# Editing a minibinder against a CVNH domain

The target is a CVNH domain-containing protein from Burkholderiales.

Target sequence: MQSLTSLIHRSLAAWALALPLIPIHAAEPLSCPALASAVQIDACPSDEQLRGGFVGYCSDNRRLYAADHDTCSRFENYRKLKNVALWEAGADGAWQGYLSCDVPRERLQAARVQSVTVSRQGTVTRVACQYGIAGGDENDTLTLAHRTKARCAVVDPPACTADPGACRVRCE

Starting binder, the first template: DEDEDFERFLRLFLENPRFREAFLYFDDDGGEEGLDKLDRVLDELDDDLDDDVKRRFRRIFFRHYRFFRDLYRRYFGRR

All structures and binding changes here are computed predictions, not laboratory measurements.

## The flanks of the interface

Round 1. The model says the binder edits R58K/R73Y greatly weaken the interface. R58 hydrogen-bonds to target Q96 and lies against target R147, while R73 rests on target G56. The variant cannot be placed reliably, so its contacts offer no explanation.

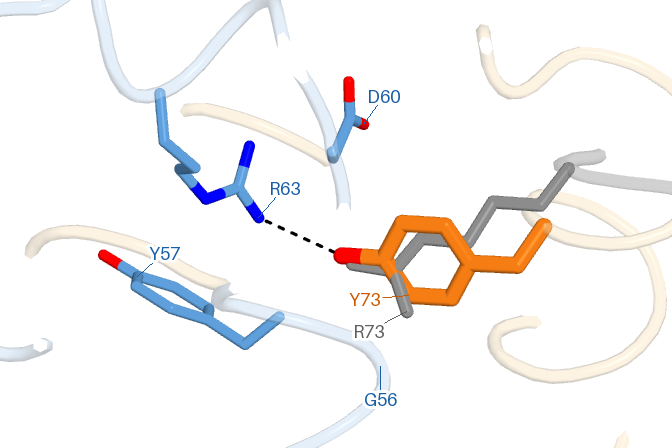
R73Y near target G56, Y57 and R63, with the old side chain gray, the new one orange and target residues blue. Dashes in these pictures mark polar contacts in a single prediction; the text follows the consensus of the predictions, so the two can differ.

Round 2. For predicted binding, D28F/D43T is harmful. F28 trades a salt bridge with target R63 for packing and a backbone hydrogen bond with target Y57. T43 loses the aspartate's hydrogen bond to target T123. Either polar loss could be responsible.

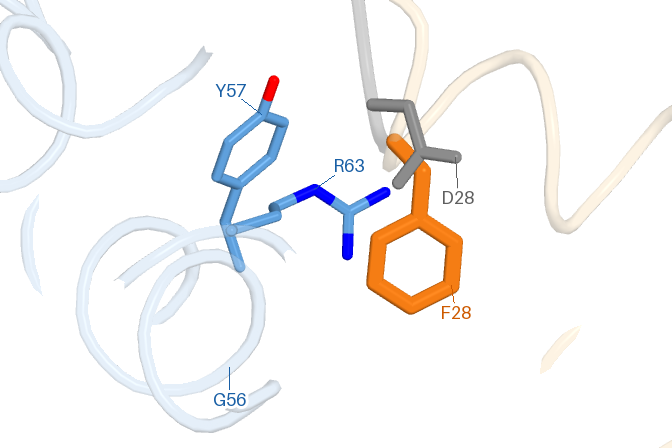
D28F near target G56, Y57 and R63, with the old binder laid onto the new pose.

Round 3. Introduced into the template, R40E/D43N produces a predicted gain in binding. N43 keeps the hydrogen bond to target T123 and still leans on target K149, while E40 gives up the arginine's packing on target Q121 and V124. Removing a positive charge near the target's R126 and R147 may help, though neither edit is tested alone. Both are carried forward.

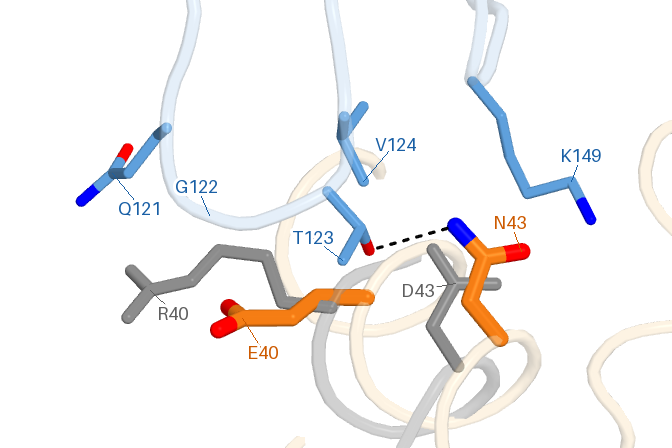
R40E/D43N beside target Q121 to V124 and K149.

## The strand face and its arginines

Round 4. The model says R59H/F62L sharply weakens the interface. H59 replaces a salt bridge to target E88 with hydrogen bonds to target E88 and Q96. F62 spans target D42, A85, L86 and Y98, whereas leucine reaches only L86. Losing the ring's broad cover of this largely nonpolar patch is a plausible cause.

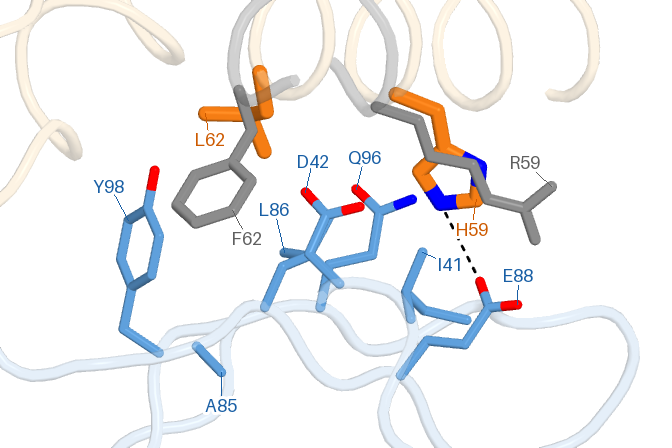
R59H/F62L facing target L86, E88, Q96 and Y98.

Round 5. For predicted binding, E32D/R59I makes little difference, and the template stays. D32 loses packing on target Y98 but retains the salt bridges to target R126 and R147. I59 still touches target I41 but cannot pair with target E88, suggesting that this salt bridge is dispensable.

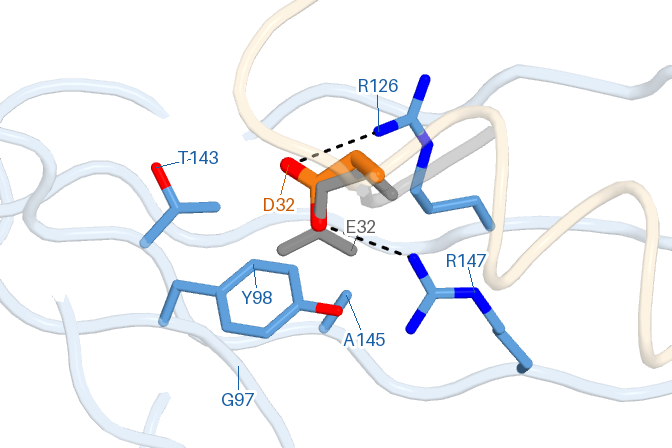
E32D near target Y98, R126 and R147.

Round 6. In the template, L35W/D36I produces a large predicted loss. W35 spreads onto target L86, Q96 and G97, but I36 forfeits the salt bridges to target R126 and R147. Binder E32 also loses its backbone hydrogen bond to R147. Extra nonpolar contact apparently cannot replace this polar network, and the indole may crowd it.

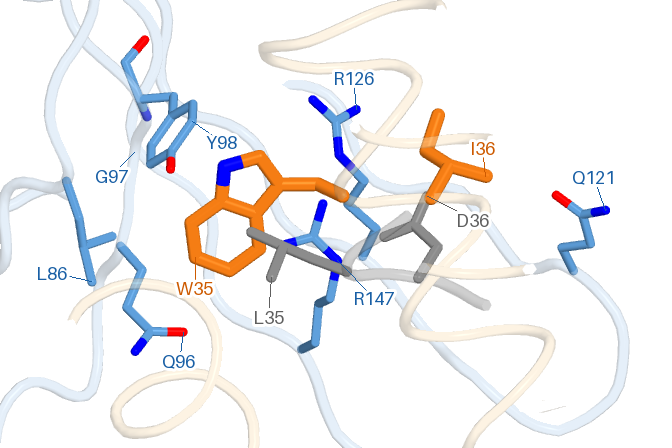
L35W/D36I against target Y98, R126 and R147.

Round 7. The model says E40G/R59M severely weakens binding. E40 only grazes target G122 to V124, and R59 contacts target I41 and E88. No trustworthy pose emerges for the variant. Glycine might destabilize the binder's third helix, but that is conjecture.

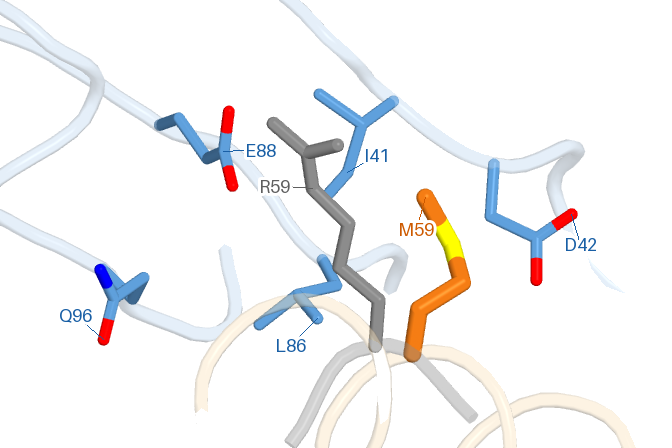
R59M near target I41, L86 and E88.

Round 8. For predicted binding, N43Q/R63W is very harmful. In the template, N43 hydrogen-bonds to target T123, and binder R63 to the backbone of target I41. A longer amide or a bulky ring could upset these bonds, but the variant's placement is too uncertain to tell.

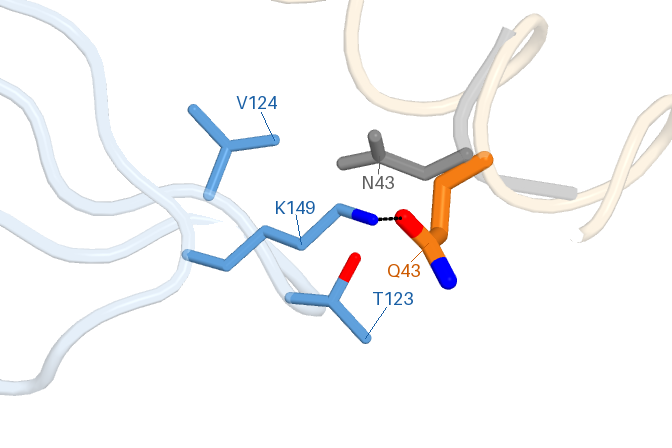
N43Q beside target T123, V124 and K149.

Round 9. Introduced into the template, G31F/L35A produces a predicted gain. Where glycine hardly reaches target Y98, F31 packs against target K82, V84 and Y98. A35 keeps the leucine's contacts with target Y98 and R147, and binder D28 gains a salt bridge to target R62. The ring probably fills vacant surface while alanine leaves room one turn along the helix, though the credit cannot be divided. The pair joins the template.

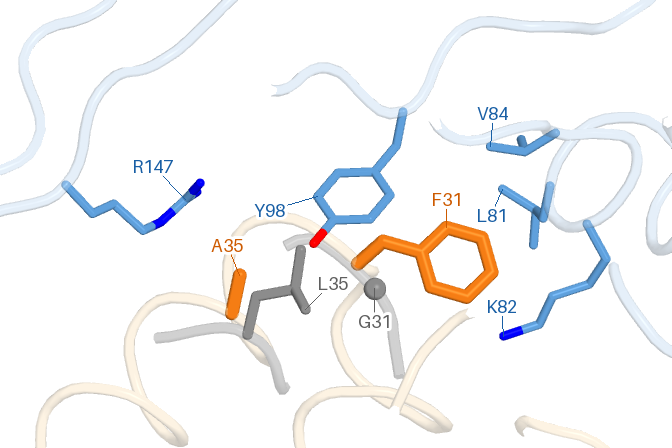
G31F/L35A against target K82, V84, Y98 and R147.

Round 10. The model says E32I/A35M greatly weakens the interface. I32 keeps the backbone hydrogen bond to target R147 but loses the salt bridge. M35 touches the same target residues as alanine, Y98 and R147. The arginine may miss its polar partner, or methionine may fit poorly beside binder F31.

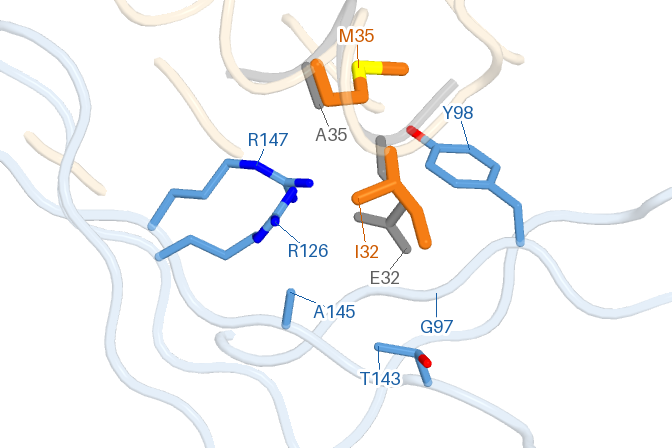
E32I/A35M near target Y98, R126 and R147.

## The loops around target T123 and K149

Round 11. For predicted binding, E40D/D52R is inconsequential and is not kept. D40 hydrogen-bonds to target T123, and R52 turns a glancing contact with target D92 into a salt bridge. However, binder N43 loses its bond to the T123 backbone, so the changes may cancel.

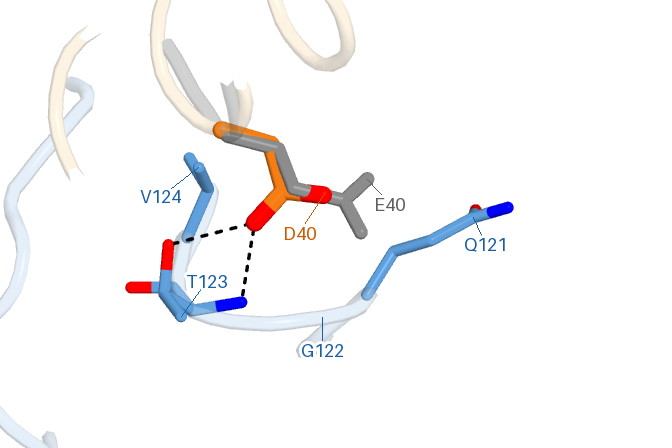
E40D beside target Q121 to V124.

Round 12. In the template, E40M/R78M produces no net predicted change and is set aside. M40 packs on target Q121 and V124, and M78 brushes target D60 where arginine has no lasting contact. These peripheral nonpolar contacts seem to add little, and position 40 apparently need not be acidic.

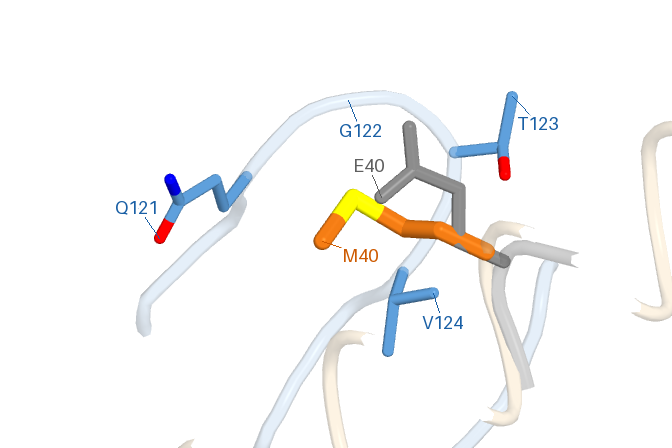
E40M near target Q121 and V124.

Round 13. The model says D47S/D52A leaves the interface intact, and the template stands. S47 preserves the backbone hydrogen bond to target K149, which does not require an acidic side chain. A52 gives up only a faint touch on target D92.

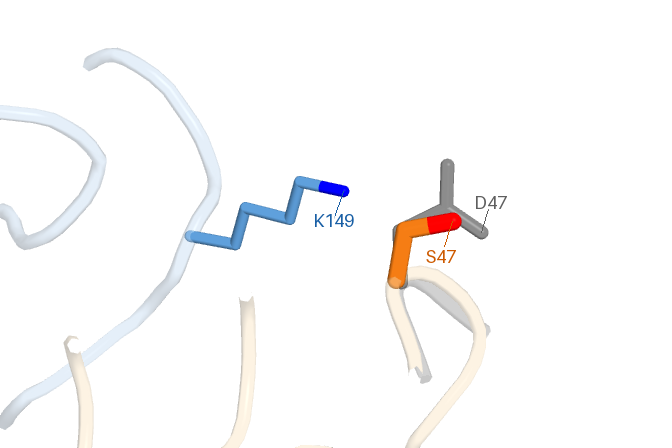
D47S next to target K149.

## Around target R147 and its neighbors

Round 14. For predicted binding, E32H/R59A is about neutral and is not adopted. H32 replaces the salt bridge to target R147 with a hydrogen bond, keeping the backbone bond and the packing on target Y98. A59 loses the pairing with target E88 and most of its packing. Position 32 seems to accept a polar partner for R147 that need not be charged.

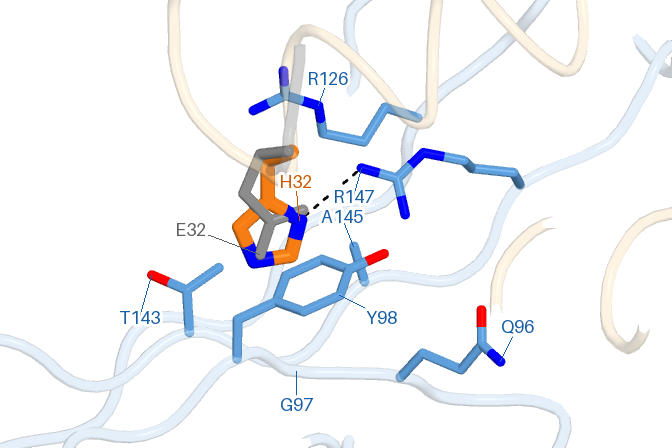
E32H among target Y98, T143 and R147.

Round 15. In the template, E32Y/D36E produces a large predicted loss. Y32 turns toward target G97, T143 and A145, abandoning its bonds to target R147. E36 pairs with target R126 but no longer with R147, and binder D28 loses its salt bridges to target R62 and R63. Keeping the charge at 36 is not enough here, perhaps because R147 loses both acidic partners.

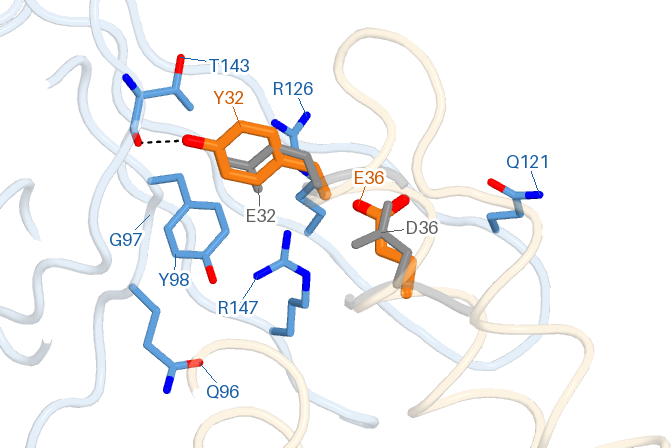
E32Y/D36E near target R126, T143 and R147.

Round 16. The model says N43A/R59G weakens the interface. A43 loses the hydrogen bonds to target T123 and the packing on target K149, while G59 scarcely reaches target L86. Since alanine is tolerated at 59, the missing amide at 43 is a likely cause, though glycine could also loosen the binder's fourth helix.

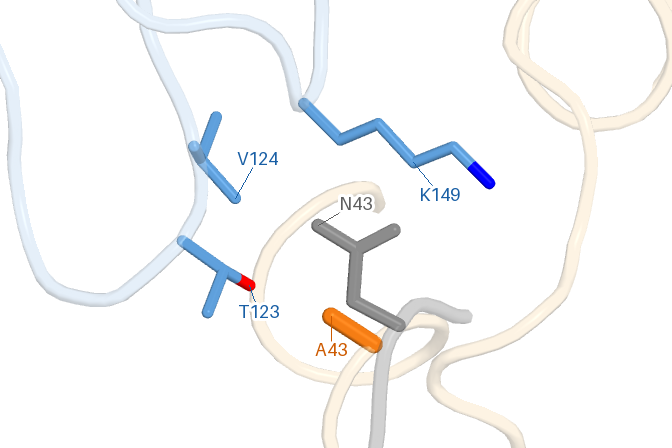
N43A beside target T123, V124 and K149.

Round 17. For predicted binding, A35Q/D36W is very harmful. Q35 gains a hydrogen bond to target Y98. W36 lies across target Q121, V124 and R126, but the aspartate's salt bridges to target R126 and R147 vanish, as does binder E32's backbone bond to R147. As in round 6, disrupting this network probably outweighs the added packing.

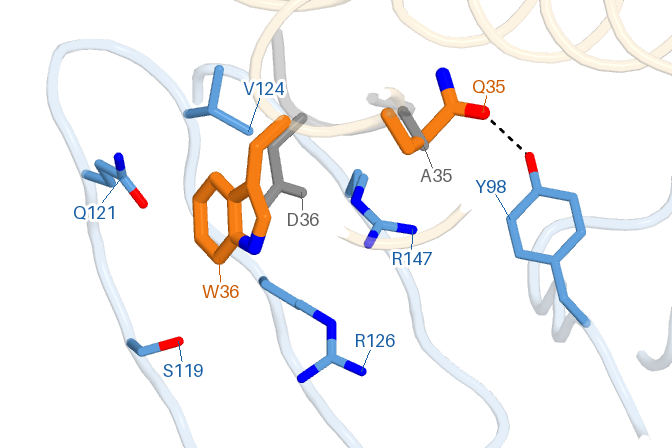
A35Q/D36W against target Y98, V124, R126 and R147.

## The whole interface

The best design is the round 9 template, carrying G31F/L35A/R40E/D43N. It is predicted to bind far better than the starting binder, with a confidently modelled interface.

Final sequence: DEDEDFERFLRLFLENPRFREAFLYFDDDGFEEGADKLDEVLNELDDDLDDDVKRRFRRIFFRHYRFFRDLYRRYFGRR

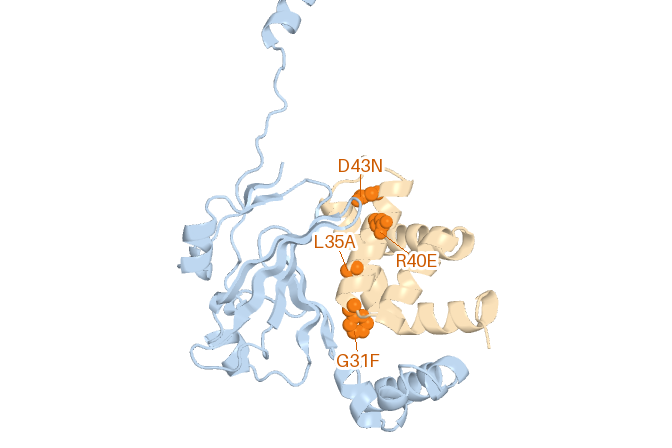
The final complex, with the target pale blue, the binder pale orange and side chains that differ from the start as orange spheres.

Because the edits come in pairs, preferences at single positions are inferences. The predictions favor aromatic cover of the target's V84, L86 and Y98 patch by binder F31 and F62, with a small alanine at 35. Beside that patch, they favor aspartate at 36 bridging target R126 and R147, and glutamate, aspartate or histidine at 32 bonding to R147. At the flanks, they favor asparagine at 43 for target T123, and acidic binder residues D27 and D28 for target R62, R63 and K82. Binder R58 and R73 are worth keeping, although their roles remain unresolved.

Binder positions 40, 47, 52, 59 and 78 tolerate several changes, but both helical glycine substitutions accompany predicted losses. The predictions also argue against shrinking F62, placing tryptophan, methionine or glutamine at 35, replacing N43 with alanine or glutamine, and trading the polar partners of target R147 for bulk.